# Mutating an antibody against a MoaD/ThiS family protein

A glycine ends the tail of the MoaD/ThiS family protein from *Tetragenococcus halophilus*, and in the starting model it lay between the heavy chain (HC) and light chain (LC) of an antibody Fv. All structures and binding changes here were predicted by computer, not measured in the lab.

Target: MQTKIKAFAYLGEKLNHEVIVDLPLKVTKVTVLEAIKQQFPQYKAEISECSVAINQSFIGKESYVMSDIAEIALIPPVSGG

Starting antibody: VH: QVQLVQSGAEVKKPGSSVKVSCKASGYTEEPFVDSWVRQAPGQGLEYLGIILPIINIGNYNEKFKGRVTITADKSTSTAYMELSSLRSEDTAVYYCARSFLINPGDPVLPGVWGQGTMVTVSS VL: DVVMTQSPLSLPVTLGQPASISCRSSQSLDDSDGNRHLYWFQQRPGQSPRRLIYKVSNLSSGVPDRFSGSGSGTDFTLKISRVEAEDVGVYYCMQTAGFRRTFGQGTKLEIK

Predicted starting complex, target first:
Amino acid sequence: MQTKIKAFAYLGEKLNHEVIVDLPLKVTKVTVLEAIKQQFPQYKAEISECSVAINQSFIGKESYVMSDIAEIALIPPVSGG
Amino acid sequence: QVQLVQSGAEVKKPGSSVKVSCKASGYTEEPFVDSWVRQAPGQGLEYLGIILPIINIGNYNEKFKGRVTITADKSTSTAYMELSSLRSEDTAVYYCARSFLINPGDPVLPGVWGQGTMVTVSS
Amino acid sequence: DVVMTQSPLSLPVTLGQPASISCRSSQSLDDSDGNRHLYWFQQRPGQSPRRLIYKVSNLSSGVPDRFSGSGSGTDFTLKISRVEAEDVGVYYCMQTAGFRRTFGQGTKLEIK
Repeated sequence: MQTKIKAFAYLGEKLNHEVIVDLPLKVTKVTVLEAIKQQFPQYKAEISECSVAINQSFIGKESYVMSDIAEIALIPPVSGG
Repeated sequence: QVQLVQSGAEVKKPGSSVKVSCKASGYTEEPFVDSWVRQAPGQGLEYLGIILPIINIGNYNEKFKGRVTITADKSTSTAYMELSSLRSEDTAVYYCARSFLINPGDPVLPGVWGQGTMVTVSS
Repeated sequence: DVVMTQSPLSLPVTLGQPASISCRSSQSLDDSDGNRHLYWFQQRPGQSPRRLIYKVSNLSSGVPDRFSGSGSGTDFTLKISRVEAEDVGVYYCMQTAGFRRTFGQGTKLEIK
């Protein structure tokens, strides 16, 4: 199922702000990151470091049904704090 | 350098709400997140939530689901944390903290913490 | 949620002696790419917390090299090679997975 992913900060520039990927019905952080890496293998390492937000909430290990997803964002790591 | 300045101490009754502000002074163009942490007297640190203000994306500690709202006003460089349905166990110092998103090729910026805001909930 | 457990909770140390603080997570902090989002914070009496170590073992700017961090999986350690008077305070480990952060209970370091 084709889904739009918004990329932010420096990866927004490198991925042209929006990426359209095919996602399975069951969506996790891993499936999102892998879909983006497949389209942008030159940024595989950078994408691996990212966090994912679904429906304006950062996600960890939980899964989502694609029909419950309104938006997906890719966010580079923070320096901590 | 960025400093985070929080609003002043508050005394609240049970069942009411409190809204703590966290204003950034000093300018930077680096993208950031703001997080909120509290500390009850003599206790450890407890995470409340985080927001990425540029796109208003956040996450909350499930313990506070439905009671905490974190927002940001980019035009005034101010983040807000509102805690509703206050109870005596919500008495704590509330901190905001800022972390910067990493850009490979730029120096890694240190995180910044606000001075804390004491919220006392008593009948 | 990931539970972080510190030991000891109270750590009296003689000036100039080493100190070691343990942090254990309820689940592995290694992600699929081997990254470990484990942080250490110091809170001196009456002050806001500050970050000492990010991603297990990296010292933050301005942190003396007598501090070091190590560990993987579920077991992590903060070490101070020689405790100084300015090291008094409470030390917290923290994990962050997808920006969902949880802290250990804290370890109060004091000079005996």

Numbering is sequential along each chain. Antibody residues carry HC or LC, and unlabelled residues belong to the target. Initially, CDR-H3 followed the target's tail, P76 to G81, CDR-H2 covered a largely hydrophobic patch around F58, and the LC formed salt bridges with E49 and E62.

## 1. LC Q27V/N35R

LC Q27V/N35R, in CDR-L1, left predicted affinity about the same. The valine gave up a marginal contact with K61, while the arginine rested against E49 as the asparagine had, forming no salt bridge despite its charge. The starting design was kept.

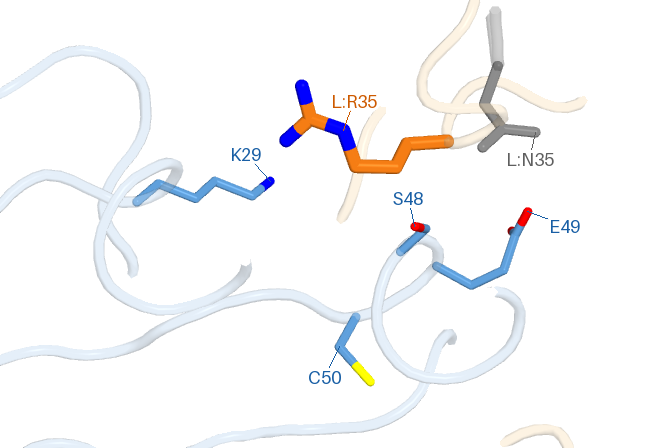
LC N35R is shown with the old side chain gray, the new one orange, and target K29, S48, E49 and C50 blue. These views use one predicted model apiece and draw its polar contacts as dashes; the text counts only contacts that most of the models share.

## 2. HC I50W/P104W

Computed binding went down sharply with HC I50W/P104W. The CDR-H2 isoleucine had touched F58, and the CDR-H3 proline Y10. This candidate could not be placed reliably on the target, so crowding by either tryptophan is only a possible explanation.

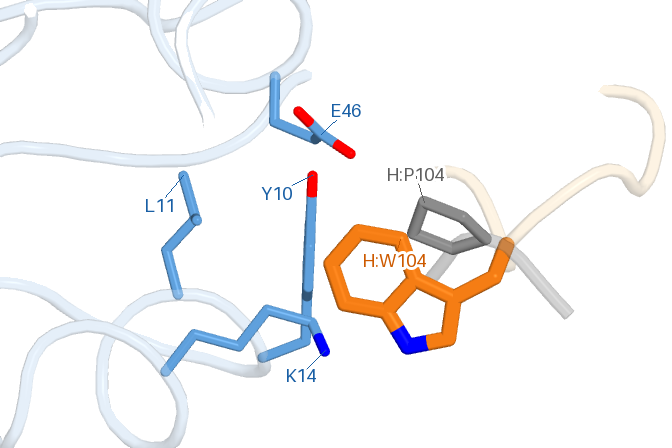
HC P104W is overlaid on the earlier pose near target Y10, L11, K14 and E46.

## 3. HC G58Q and LC Y54N

Pairing HC G58Q with LC Y54N brought a large predicted loss. The CDR-H2 glycine had only grazed Q56 to F58, and the framework tyrosine S79. No dependable pose emerged, and those faint contacts do not explain the loss.

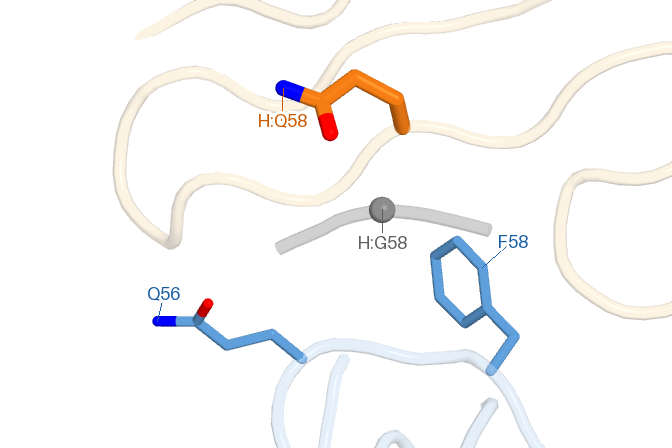
HC G58Q appears beside target Q56 and F58.

## 4. HC I57Q/G111T

HC I57Q/G111T was predicted to bind far more weakly. The CDR-H2 isoleucine had covered A53, Q56 and F58, while the CDR-H3 glycine had brushed G80. Glutamine may be too polar for that patch, or threonine may disturb its loop, but the new pose was too uncertain to tell.

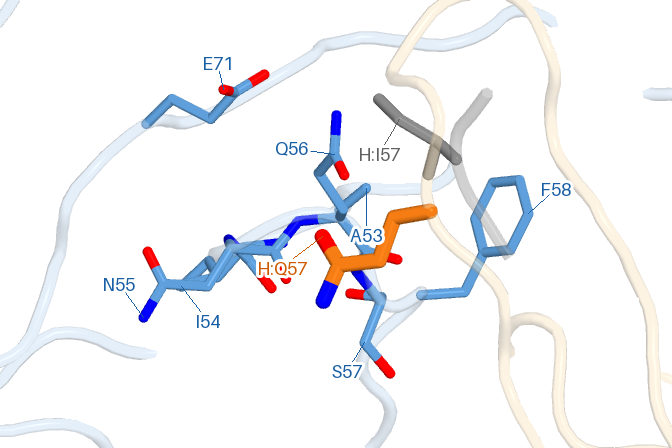
HC I57Q is laid onto the earlier pose near target A53, Q56 and F58.

## 5. HC L52P/G58L

Predicted affinity decreased greatly with HC L52P/G58L, both in CDR-H2. HC L52 had leaned on I75, and HC G58 had skimmed Q56 to F58. Proline restricts the backbone and might have distorted the loop, though no trustworthy pose was available to confirm it.

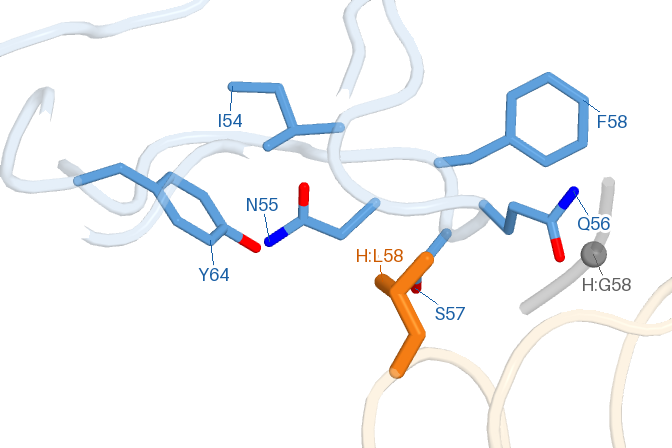
HC G58L is superimposed on the earlier pose beside target Q56, S57 and F58.

## 6. HC I57V and LC G98D

HC I57V with LC G98D gave a predicted gain and became the best design so far. The smaller, still hydrophobic valine kept A53, Q56 and F58 and added S57. In CDR-L3, where glycine had hardly reached S51 and F58, aspartate met I59 and G60 and formed a salt bridge with K29. LC R100 also gained a hydrogen bond to the F58 backbone. The charge pair plausibly helped, but neither mutation was tested alone.

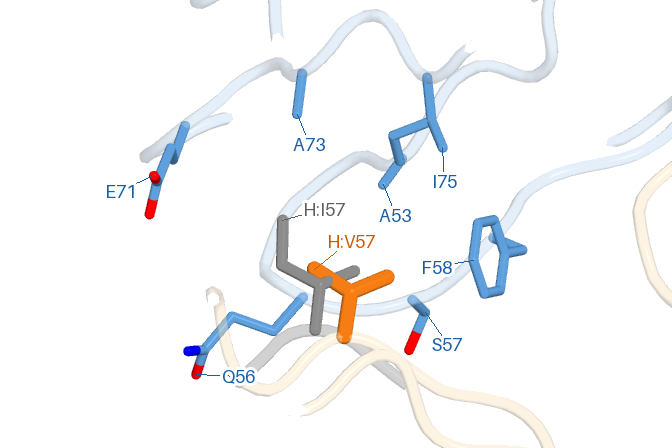
HC I57V is shown among target A53, Q56, S57 and F58.

## 7. HC V57E/P104N

HC V57E/P104N was predicted to diminish binding severely. The valine had sat against A53 and Q56 to F58, and the proline against Y10. The new contacts could not be established, although burying a charge beside F58 would probably be costly.

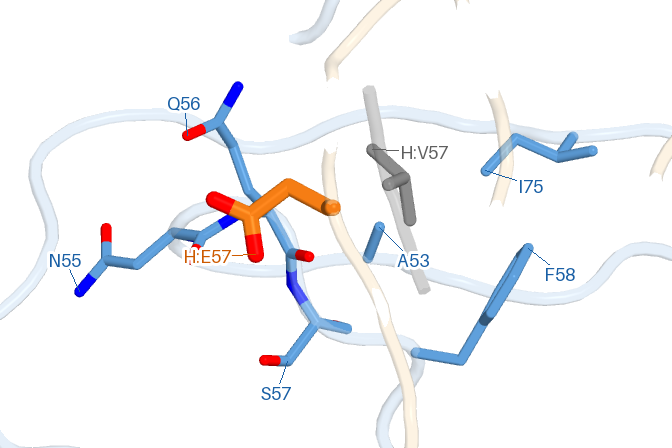
HC V57E is overlaid on the earlier pose near target A53, F58 and I75.

## 8. HC N56E/N103F

With HC N56E/N103F, computed binding went down steeply. HC position 56, in CDR-H2, progressed from a glancing contact with Q56 to a hydrogen bond through its own backbone. In CDR-H3, phenylalanine kept the asparagine's contact with Y10 and added A9. These additions leave the loss unexplained.

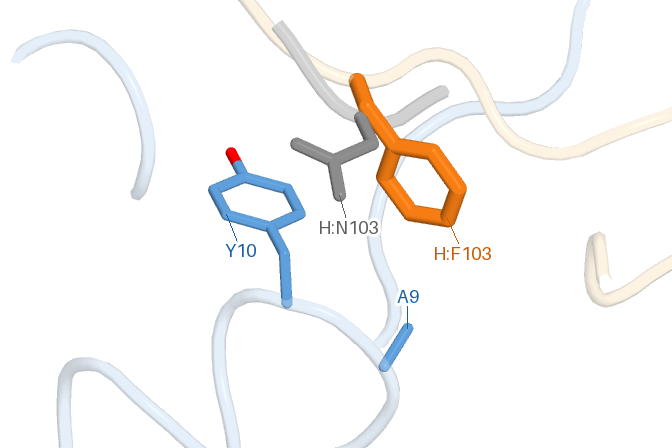
HC N103F appears with target A9 and Y10.

## 9. HC L101E and LC D98N

A large predicted loss followed HC L101E with LC D98N. The CDR-H3 leucine had rested on V78, and the aspartate had paired with K29. No reliable pose was found. Placing a charge against valine and neutralizing a salt bridge partner could each have hurt.

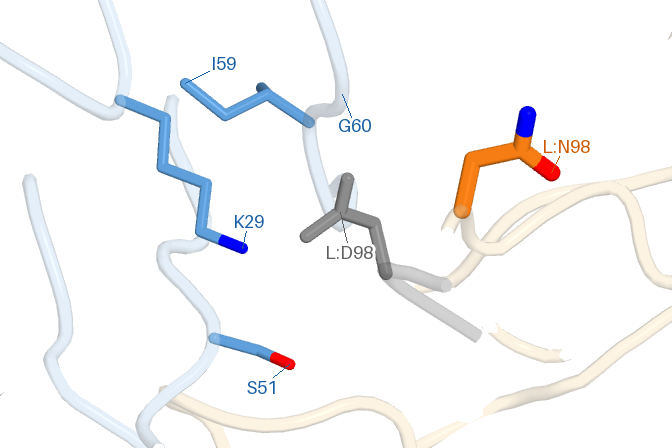
LC D98N is laid onto the earlier pose near target K29, S51, I59 and G60.

## 10. HC L52I/F100I

HC L52I/F100I decreased predicted affinity greatly. HC position 52 kept F58 but lost I75, and HC position 100, in CDR-H3, lost its backbone hydrogen bonds to S79. HC I50 also parted from F58. Isoleucine branches next to the backbone, which may suit one or both positions poorly.

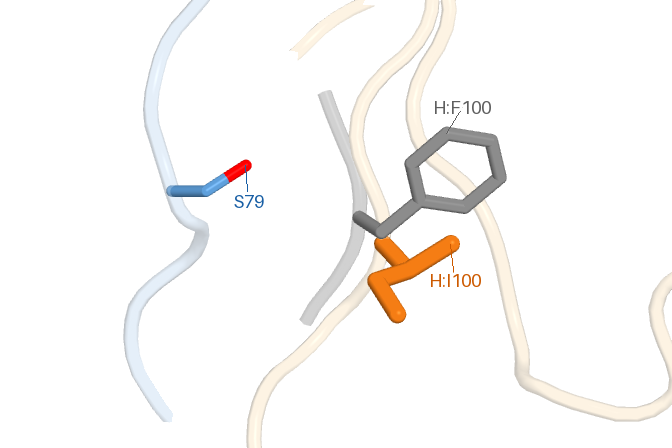
HC F100I is drawn beside target S79.

## 11. HC F100L and LC D98P

The candidate carrying HC F100L and LC D98P was predicted to bind more weakly. Leucine preserved only the backbone-to-backbone part of the hydrogen bonding with S79. Proline still touched I59 and G60 but could not pair with K29, consistent with a role for the negative charge.

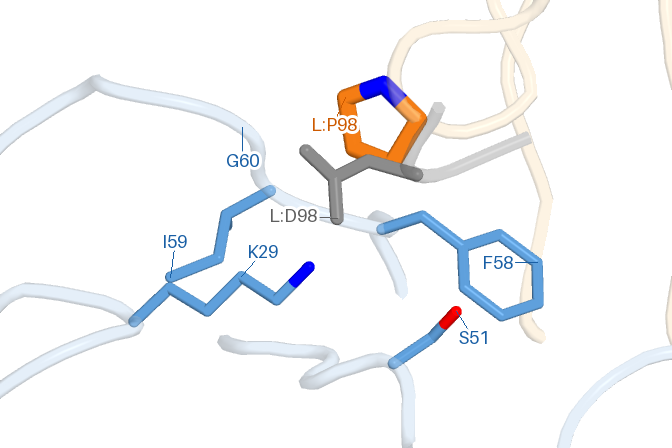
LC D98P is shown with target K29, I59 and G60.

## 12. HC E29Y/G58L

Predicted affinity increased with HC E29Y/G58L, making it the best design so far. HC position 29, in CDR-H1, had no stable target contact before or after. HC position 58 kept its backbone pairing with Q56 and extended it to F58. Elsewhere, HC L101 reached I75 and HC I102 reached Y10, although HC N59 lost a hydrogen bond to F58.

Better backbone pairing may have helped, but the mutations were not separated. HC G58L had also appeared in candidate 5, which suggests that HC L52P was the problem there, though the surrounding sequence differed too.

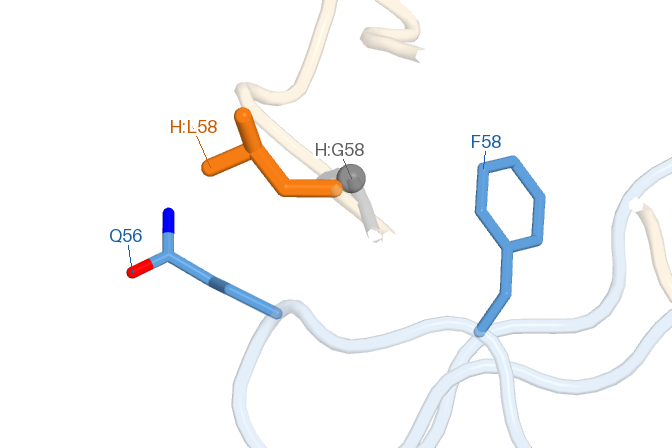
HC G58L appears alongside target Q56 and F58.

## 13. HC L58M/P104E

HC L58M/P104E sent computed binding far down. Methionine retained the backbone pairing, and glutamate stayed on Y10 while adding a salt bridge to K14. However, HC I55 lost its hydrogen bond to Q56, and HC I102 left Y10. Proline's rigidity may have been worth more than the new charge pair.

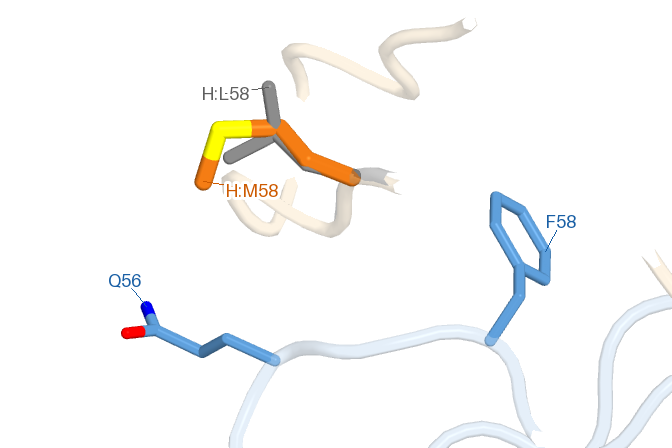
HC L58M is drawn with target Q56 and F58.

## 14. LC D33E/Y54F

Predicted binding was essentially unchanged by LC D33E/Y54F, which was not carried forward. In CDR-L1, glutamate preserved the aspartate's bonds to K37 and S48 and reached L33, but approached the similarly charged E34. The framework phenylalanine kept G80 and added G81. Gains and costs may have cancelled.

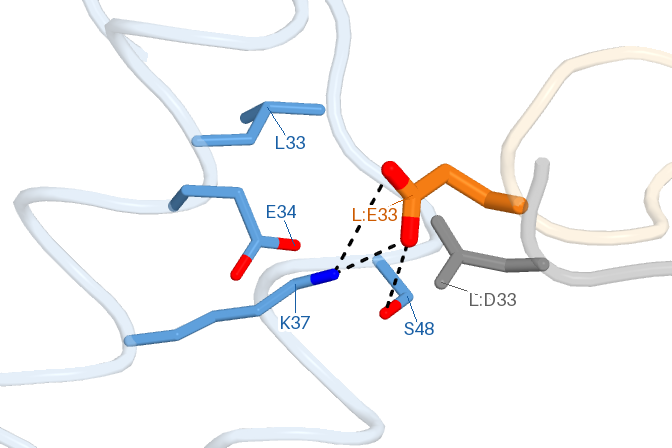
LC D33E is shown among target L33, E34, K37 and S48.

## 15. HC V33W and LC Y54Q

Combining HC V33W with LC Y54Q produced a large predicted loss. In CDR-H1, tryptophan spread from V78 onto F58 and I75, while HC I50 and HC L52 lost F58 and HC I55 lost I75. Glutamine only skimmed the tail where tyrosine had lain against G80. Displaced neighbours or the missing LC ring could be responsible.

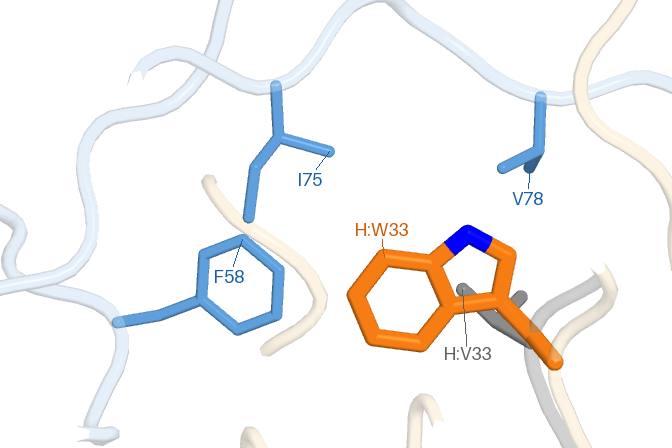
HC V33W appears near target F58, I75 and V78.

## 16. HC L109A and LC N35Y

HC L109A with LC N35Y was predicted to bind much more weakly. HC position 109, in CDR-H3, lost its backbone hydrogen bond to S79, although HC F100 regained one. Tyrosine touched E49 without the asparagine's hydrogen bond. Either polar loss may have mattered.

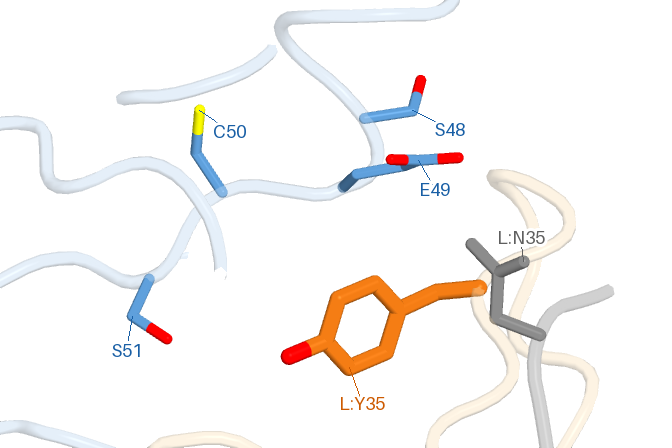
LC N35Y is drawn beside target S48, E49, C50 and S51.

## 17. HC L101W/I102V

Computed binding went down with HC L101W/I102V, in CDR-H3. Tryptophan kept the leucine's contacts, reached F8, and hydrogen-bonded to the P76 and P77 backbone. Valine retained only S79, giving up Y10, V78 and the backbone pairing with P77. The larger ring may have gained its contacts at its neighbour's expense.

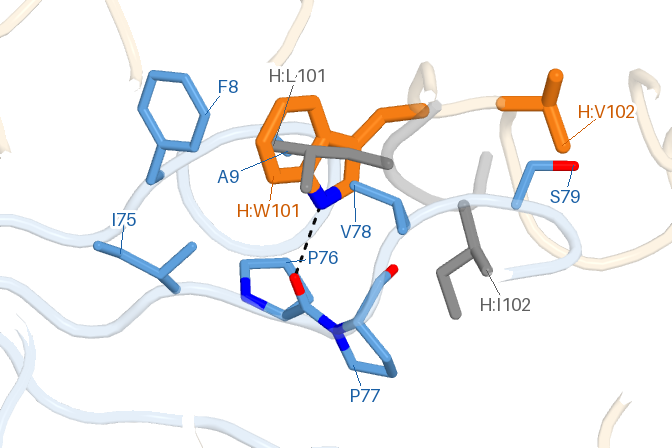
HC L101W/I102V is shown with target F8, A9 and I75 to S79.

## The final design

Candidate 12 was the overall best, carrying HC E29Y/I57V/G58L and LC G98D. It had a confidently modelled interface and was predicted to bind far more tightly than the start.

Final antibody: VH: QVQLVQSGAEVKKPGSSVKVSCKASGYTYEPFVDSWVRQAPGQGLEYLGIILPIINVLNYNEKFKGRVTITADKSTSTAYMELSSLRSEDTAVYYCARSFLINPGDPVLPGVWGQGTMVTVSS VL: DVVMTQSPLSLPVTLGQPASISCRSSQSLDDSDGNRHLYWFQQRPGQSPRRLIYKVSNLSSGVPDRFSGSGSGTDFTLKISRVEAEDVGVYYCMQTADFRRTFGQGTKLEIK

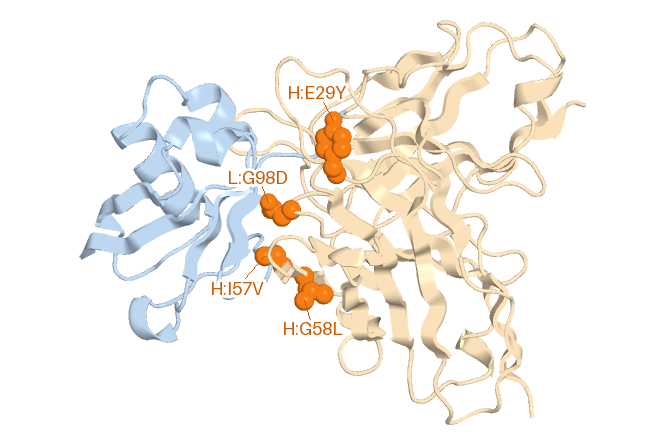
The final complex shows the target in pale blue, the antibody in pale orange and the mutated side chains as orange spheres.

## What the predictions favor

Around F58 and I75, the predictions favor moderately sized aliphatic side chains at HC positions 50, 52, 55 and 57, with HC L58 pairing backbone to backbone with Q56 and F58.

Along the tail, they favor hydrophobic HC V33, HC L101, HC I102 and LC F99 around V78, and CDR-H3 backbone hydrogen bonds to P77 and S79. An aromatic ring at LC position 54 appears to suit G80, as HC P104 suits Y10.

On the polar side, they favor complementary charges: acidic LC positions 33 and 98 facing K37 and K29, and basic LC K55 and LC R100 facing E49 and E62.

Because mutations came in pairs, individual warnings remain inferences. The predictions argue against polar or charged replacements at HC positions 57 and 101, tryptophan among the aliphatic contacts, and replacing HC L52 or HC P104. Extra contacts generally brought no predicted benefit when existing packing or backbone pairing gave way.